# Substitutions in a minibinder against a gp18 domain-containing protein

The target is the cyanophage baseplate Pam3 plug gp18 domain-containing protein from Bacillales.

Target sequence: MHIEIIKEEIPYRFEMELAKELFTFEVHYNKRYDFFTIGIEKDGQVIVVGEKVVLDSPLFYALNDKRLPKVTITPKDNSGSETRITFENLGETVLLEIGGLL

Starting binder sequence: DEEEISKELKEALEKLAEEIDEIIDKYEDKLSEEELEEKLQEYIKKEVKKLAKRFGMSPKEVLKALFEPIAEEIPISFYFPEGGFSIYLDPEQ

Predicted complex (target, then binder):
Amino acid sequence: MHIEIIKEEIPYRFEMELAKELFTFEVHYNKRYDFFTIGIEKDGQVIVVGEKVVLDSPLFYALNDKRLPKVTITPKDNSGSETRITFENLGETVLLEIGGLL
Amino acid sequence: DEEEISKELKEALEKLAEEIDEIIDKYEDKLSEEELEEKLQEYIKKEVKKLAKRFGMSPKEVLKALFEPIAEEIPISFYFPEGGFSIYLDPEQ
Repeated sequence: MHIEIIKEEIPYRFEMELAKELFTFEVHYNKRYDFFTIGIEKDGQVIVVGEKVVLDSPLFYALNDKRLPKVTITPKDNSGSETRITFENLGETVLLEIGGLL
Repeated sequence: DEEEISKELKEALEKLAEEIDEIIDKYEDKLSEEELEEKLQEYIKKEVKKLAKRFGMSPKEVLKALFEPIAEEIPISFYFPEGGFSIYLDPEQ
């Protein structure tokens, strides 16, 4: 299972239910350095803006905040040859995969 | 007038984003990542309070709006624990 990013609509916001909790995500793209960012809100409260989306690094992994989703969201390369996330490869060979309960 | 205030706010936030980028450019070779983050946190907190007062907004609202000019050009993130915010840089490209 994965989160689909619609690159042509960036920046945009969307809601998603994860482990029976509702979150609002905000997606941006940093064109100077070629990376994506994800912001997250819960119950109308912003928790993070601008979290860099990094290959094999679970989103928000460095934060110990009870408001965050109880699942992992990890960018994964399905090709075996990517070394980082780029505008071109996100949604192609690299997908944001939803993992198990935290 | 809402149109004039919105334009003035946007311009002020763009100017602050440019100042943040200038600080990063000036000190990235001179300070550790942690030291630069502390310098930026002090600077941004100060300027955000000024803008919040000027535009009748909360500091959190100003910070959220500030990310709009930052998002495409500047590699910083904001975390909002209860009662504050933290900045972190991710220079890994």

Nothing here is measured in a lab: the structures are predictions, and each effect is judged from the computed interface.

## Round 1: Glu72Asp + Tyr79Leu

With Glu72Asp + Tyr79Leu, the binder is predicted to bind much more weakly than the starting design. Originally, binder loop residue Glu72 forms a salt bridge with target Lys31. Tyr79, on the binder's first strand, lies against target Ile47, Leu63 and Asp65 and hydrogen-bonds to Asp65.

The variant has no reliable pose, so its contacts are unknown. Aspartate shortens the reach toward the lysine and leucine lacks the ring and hydroxyl, so either could be responsible.

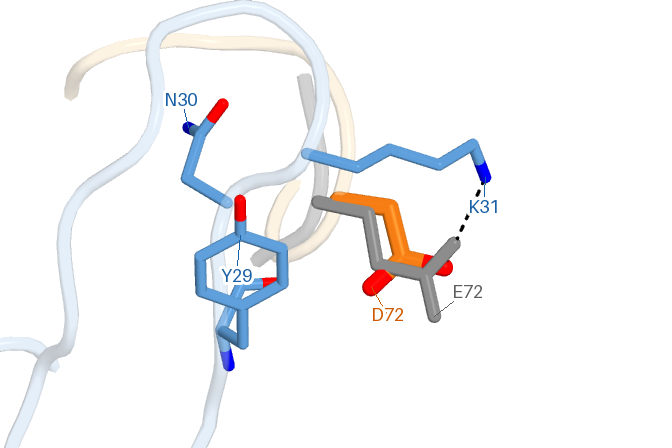
Glu72Asp beside target Tyr29, Asn30 and Lys31, with the old side chain gray, the new one orange and target residues blue. Dashes in these pictures mark polar contacts in a single prediction; the discussion ignores those that don't recur across predictions.

## Round 2: Phe67Glu

Phe67Glu makes the modelled interaction far weaker. Phe67, on the binder's third helix, covers target His28, Val49 and Gly50. The variant cannot be placed with confidence, but this largely uncharged patch probably offers little compensation for stripping water from a carboxylate.

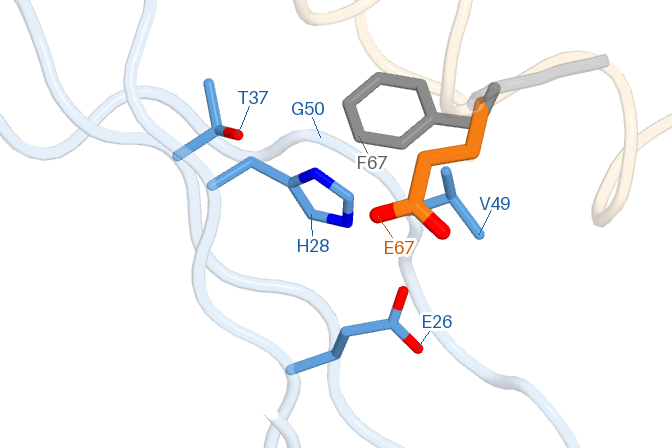
Phe67Glu with target Glu26, His28, Thr37, Val49 and Gly50.

## Round 3: Asp21Gln

The modelled interaction gets weaker with Asp21Gln. Asp21, on the binder's first helix, forms a salt bridge with target Arg32, whereas glutamine only grazes target Arg32 and Tyr33. Losing the charge pair is the likely cost.

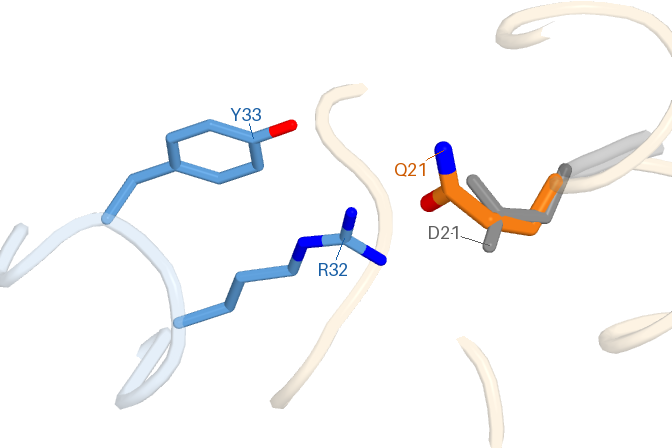
Asp21Gln near target Arg32 and Tyr33.

## Round 4: Ala71Arg

Ala71Arg sharply weakens predicted binding. Ala71, on the binder's third helix, rests against target His28 while its backbone hydrogen-bonds to target Asn30. No dependable pose emerges for the variant, though arginine may be too large for a spot where the helix comes so close.

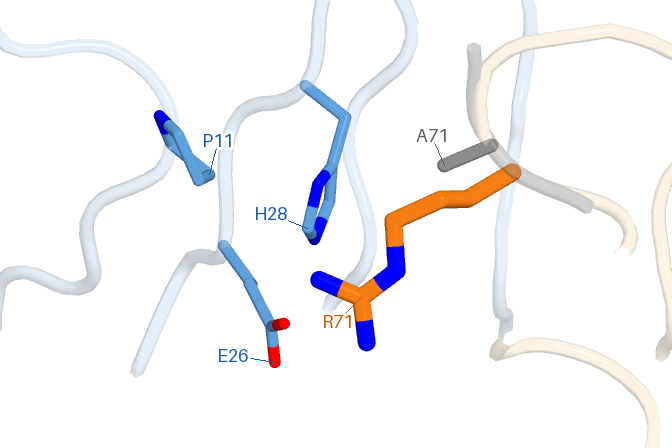
Ala71Arg with target Pro11, Glu26 and His28.

## Round 5: Ala71Val + Phe80Tyr

The Ala71Val + Phe80Tyr variant is predicted to bind far more weakly. Binder loop residue Phe80 normally nestles against target Val46, Ile47 and Val49, with backbone hydrogen bonds to target Ile47 and Arg67.

Tyrosine brings a hydroxyl to that hydrophobic patch, while valine adds bulk near target His28 and suits a helix less well than alanine. The new pose is uncertain, and the two effects cannot be separated.

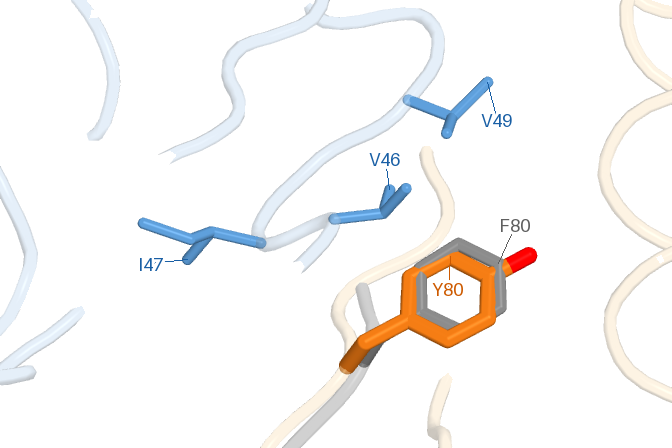
Phe80Tyr beside target Val46, Ile47 and Val49.

## Round 6: Ile76Met + Glu82Tyr

Together, Ile76Met + Glu82Tyr leave the modelled interaction much weaker. Ile76, on the binder's first strand, only brushes target Gly50, and binder loop residue Glu82 hardly reaches target Gln45. These faint contacts do not explain the loss, and the variant offers no trustworthy pose to inspect.

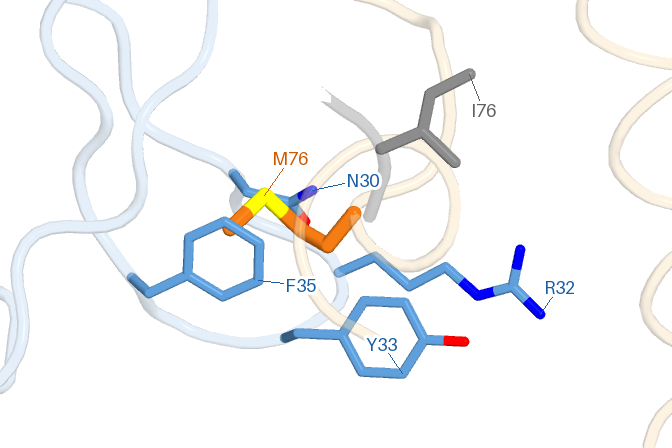
Ile76Met, with the variant laid onto the earlier design's pose, near target Asn30, Arg32, Tyr33 and Phe35.

## Round 7: Ser77Asn

Predicted binding falls steeply with Ser77Asn. Ser77, on the binder's first strand, touches target Gly50 and hydrogen-bonds to its backbone. Asparagine may have the wrong geometry for that bond while offering nothing in exchange, although its placement is too uncertain to check.

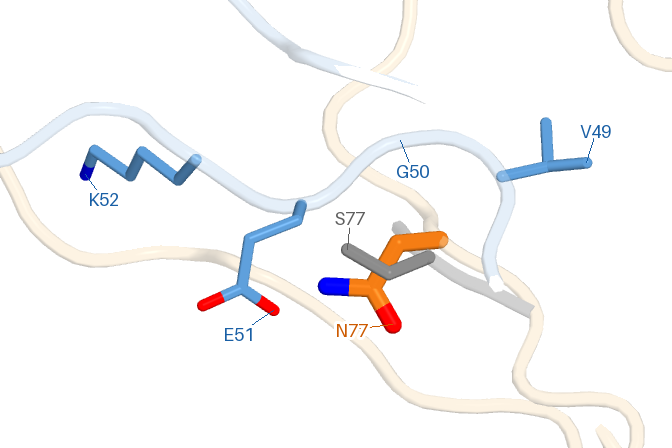
Ser77Asn with target Val49, Gly50, Glu51 and Lys52.

## Round 8: Glu72Tyr + Tyr88Lys

Glu72Tyr + Tyr88Lys greatly weakens the modelled interaction. The pair removes the binder's acidic partner for target Lys31 and the second-strand tyrosine that hydrogen-bonds to target Glu51. Lysine could in principle pair with that glutamate, but there is no credible pose to show it, and either substitution may be at fault.

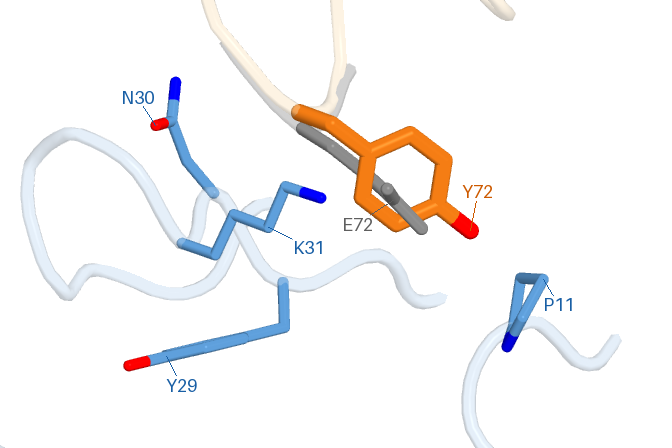
Glu72Tyr near target Pro11, Tyr29, Asn30 and Lys31.

## Round 9: Lys64Tyr

With Lys64Tyr, the design is expected to bind much more weakly, so the starting design remains the running best. Lys64, on the binder's third helix, forms a salt bridge with target Glu41 but also sits near the positive target Arg13. The variant's pose is unresolved. Losing the bridge or fitting in a ring may cost more than relieving the repulsion gains.

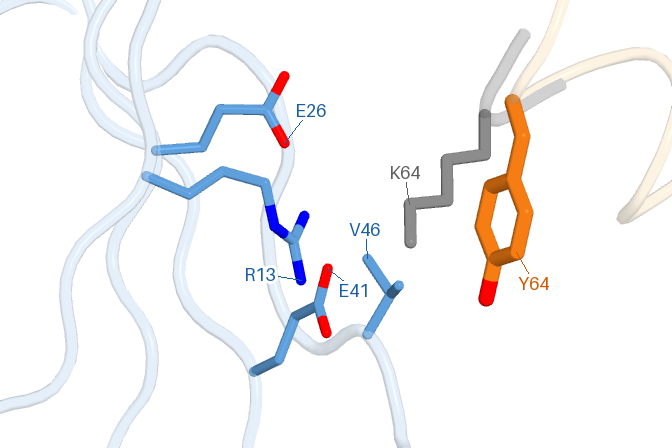
Lys64Tyr among target Arg13, Glu26, Glu41 and Val46.

## Round 10: Phe67Met + Glu73Asp

Phe67Met + Glu73Asp gives a weaker modelled interaction. Methionine keeps binder position 67 hydrophobic but gives up the flat ring over target His28, Val49 and Gly50. Aspartate shortens the binder loop side chain that leans on target Arg32. The new contacts cannot be read reliably, and neither substitution is isolated.

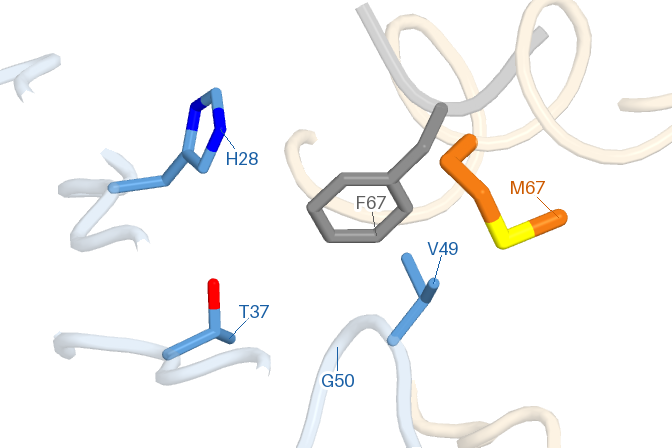
Phe67Met with target His28, Thr37, Val49 and Gly50.

## Round 11: Ser77Arg

With Ser77Arg, the design is predicted to bind more tightly and becomes the running best. Serine's hydrogen bond to the target Gly50 backbone goes, but arginine lies along target Val48, Gly50 and Glu51 and forms a salt bridge with Glu51. Its reach and charge plausibly supply the compensation that asparagine cannot.

The gain comes despite binder Lys60 leaving target Val46 and binder Glu92 losing a backbone hydrogen bond to target Lys52.

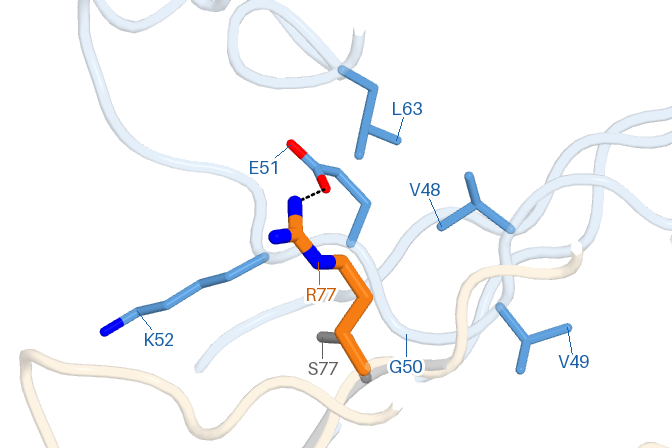
Ser77Arg beside target Val48 through Lys52 and Leu63.

## Round 12: Glu82Gln

Adding Glu82Gln to the Arg77 design makes the modelled interaction far weaker, and it is dropped. Binder Glu82 only skims target Arg67, and glutamine makes similarly faint contact with target Gln45 and Arg67. Longer-range attraction to the arginine might matter, but the contacts do not account for so large a loss.

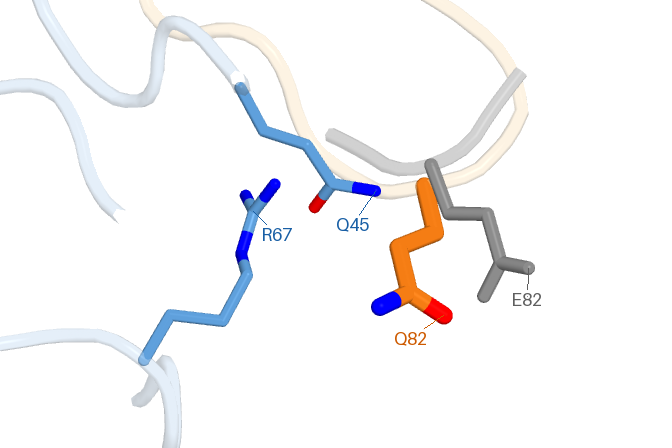
Glu82Gln near target Gln45 and Arg67.

## Round 13: Asp90Asn

Asp90Asn makes the modelled interaction far stronger and joins Arg77 in the running best. Binder loop residue Asp90 simply rests against target Lys52. Asparagine keeps that contact and adds hydrogen bonds to the backbone of target Gly50 and Lys52. Its amide can donate a hydrogen bond to a carbonyl, which a carboxylate cannot, and this probably underlies the gain.

Nearby, binder Pro91 settles against target Lys52, and binder Glu92 regains its backbone bond to that lysine. Two like-charge approaches also disappear, binder Lys64 with target Arg13 and binder Glu68 with target Glu26, while binder Arg77 loses touch with target Val48.

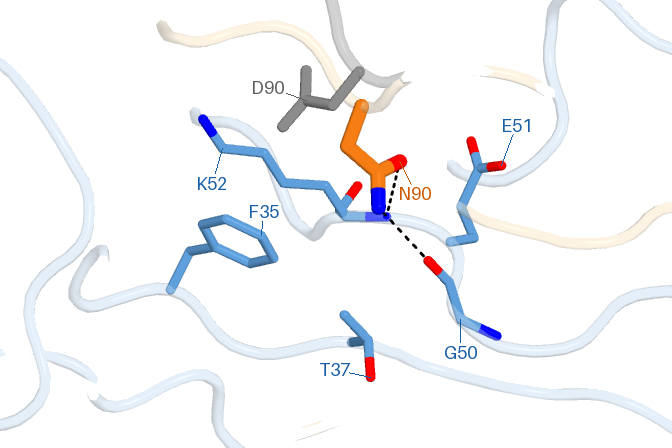
Asp90Asn with target Phe35, Thr37, Gly50, Glu51 and Lys52.

## Round 14: Phe67Trp + Glu73Asp

The Phe67Trp + Glu73Asp variant is predicted to bind more tightly, and both substitutions are carried forward. Binder Trp67 still covers target His28, Val49 and Gly50, and it also reaches target Thr37 and hydrogen-bonds to His28. Binder Asp73 trades glutamate's packing against target Arg32 for glancing contacts with target Asn30, Arg32 and Tyr33.

The larger ring with its NH donor is the likelier source of the gain, since Asp73 also appears in the weaker methionine variant of round 10. The backgrounds differ, however, and neither substitution is tested alone.

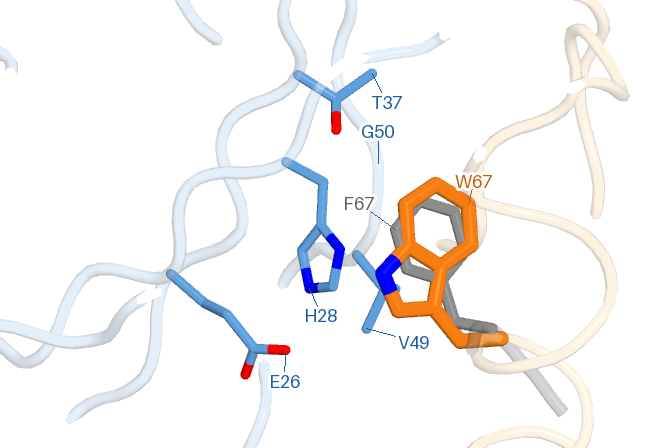
Phe67Trp with target Glu26, His28, Thr37, Val49 and Gly50.

## Round 15: Pro91Tyr

Predicted binding is much weaker after Pro91Tyr. Binder loop residue Pro91 sits against target Lys52 and hydrogen-bonds to it through the backbone. Tyrosine scarcely meets that lysine, and binder Asn90 loses its own bond to the lysine's backbone. Proline's rigidity may hold the loop in a shape that serves both residues.

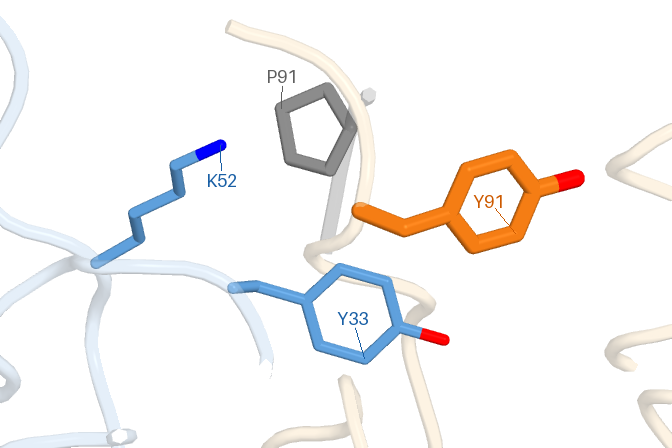
Pro91Tyr, with the old binder laid onto the new pose, near target Tyr33 and Lys52.

## Round 16: Phe78Ile

Phe78Ile weakens the modelled interaction by a wide margin. On the binder's first strand, both residues touch target Val49 and pair with it backbone to backbone, so the local contacts do not explain the result. Binder Trp67 does lose its hydrogen bond to target His28, suggesting that the phenylalanine may help position other parts of the interface.

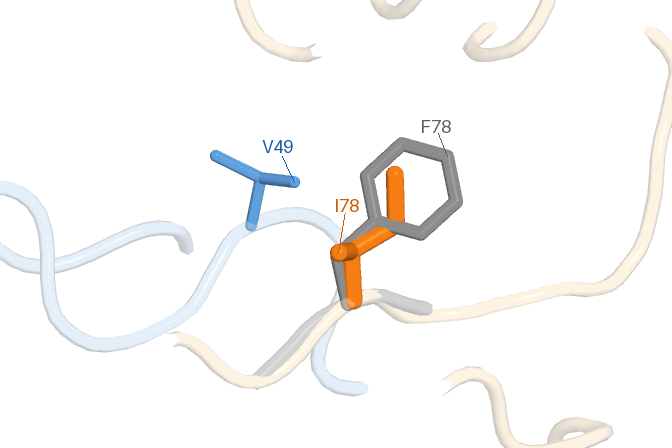
Phe78Ile beside target Val49.

## Round 17: Trp67Glu

With Trp67Glu, the binder is predicted to bind far more weakly. Of tryptophan's contacts, glutamate keeps only target Val49, and it brings a negative charge close to target Glu26. Binder Asp21 and Asp25 lose their salt bridges to target Arg32, and binder Ala71 leaves target His28.

Binder Ala71 gains a backbone bond to target Asn30, and binder Lys64 pairs with target Glu26 while nearing target Arg13. These shifts apparently cannot make up for the lost packing and charge pairs.

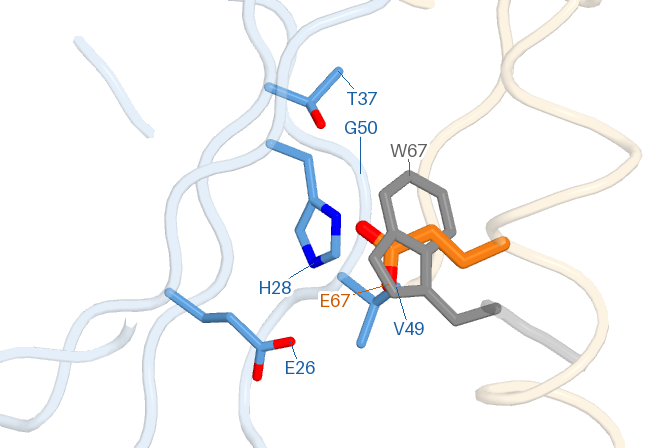
Trp67Glu with target Glu26, His28, Thr37, Val49 and Gly50.

## Round 18: Trp67Glu + Phe80Met

Trp67Glu + Phe80Met leaves the modelled interaction weaker than in the running best. Binder Glu67 again lies near target Glu26, but here it touches target His28 and Val49 and hydrogen-bonds to His28. Binder Met80 keeps the backbone bonds to target Ile47 and Arg67, although its packing shrinks to target Val46 alone.

The loss is smaller than with Trp67Glu by itself, and the salt bridges to target Arg32 survive. Flexible methionine may let the binder accommodate glutamate, which does not show that it would help alongside tryptophan.

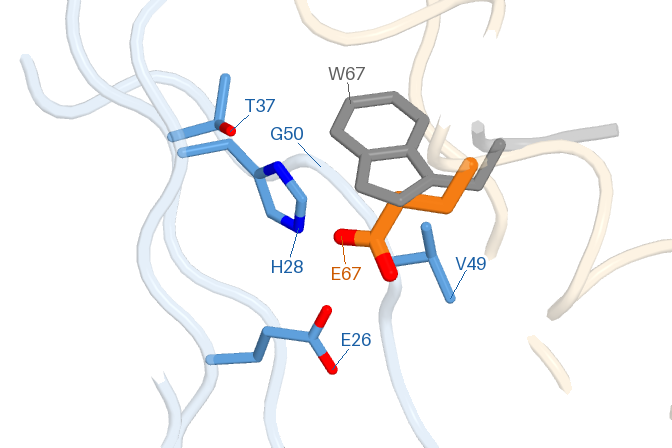
Trp67Glu in the double variant, with target Glu26, His28, Thr37, Val49 and Gly50.

## Round 19: Asp1Gly

Asp1Gly produces a much weaker modelled interaction. Neither residue at the binder's N-terminus makes steady contact with the target. Elsewhere, the salt bridges to target Arg32 and the hydrogen bond from binder Trp67 to target His28 disappear, while binder Tyr88 meets target Leu63 and binder Pro91 meets target Val54. The contacts do not explain how this substitution causes those shifts.

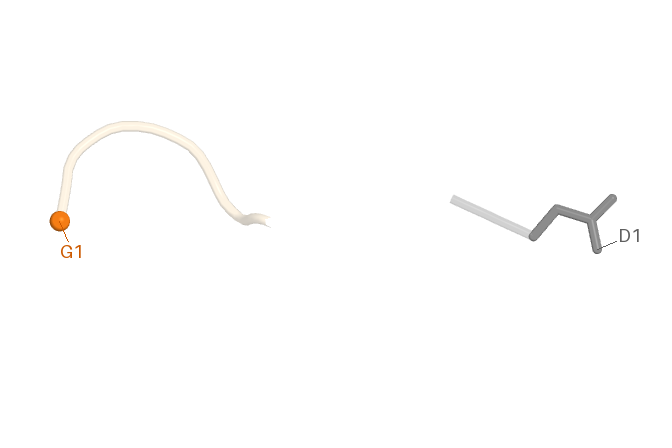
Asp1Gly, with the old binder laid onto the new pose and no target residue close enough to draw.

## The overall best design

The best design comes from round 14 and carries Phe67Trp + Glu73Asp + Ser77Arg + Asp90Asn. It is predicted to bind far more tightly than the starting design, with a confidently modelled interface.

Final binder sequence: DEEEISKELKEALEKLAEEIDEIIDKYEDKLSEEELEEKLQEYIKKEVKKLAKRFGMSPKEVLKALWEPIAEDIPIRFYFPEGGFSIYLNPEQ

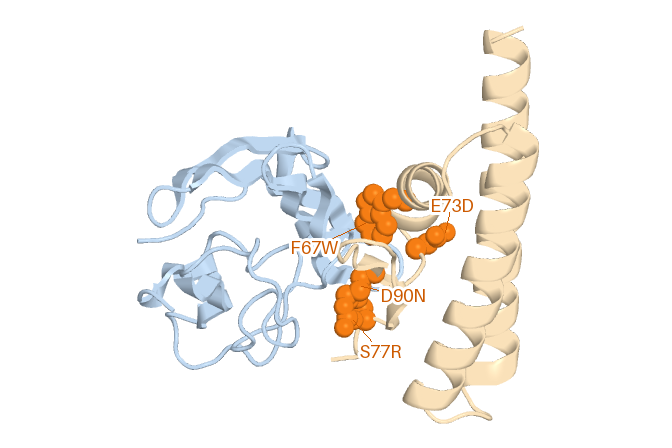
The whole final complex, with the target pale blue, the binder pale orange and side chains that differ from the start as orange spheres.

## What this target wants from a binder

The predictions favor a binder that pairs its backbone with target Ile47 and Val49 and lines that strand with aromatic side chains, here Phe78, Tyr79 and Phe80. They also favor a broad ring at binder position 67 over target His28, Thr37, Val49 and Gly50, with tryptophan in the best design and a small alanine nearby at 71.

Around this core, the favored charges complement the target. Binder Asp21 and Asp25 meet target Arg32, binder Glu72 meets target Lys31, and binder Arg77 reaches target Glu51. A neutral amide at binder position 90 bonds to the backbone of target Gly50 and Lys52, apparently helped by proline at 91.

On the binder, the predictions argue against glutamate at 67, arginine at 71, asparagine at 77, isoleucine at 78, tyrosine at 64 or 91, and glutamine at 21. They also favor keeping binder Asp1 and Glu82, although direct contacts do not show why.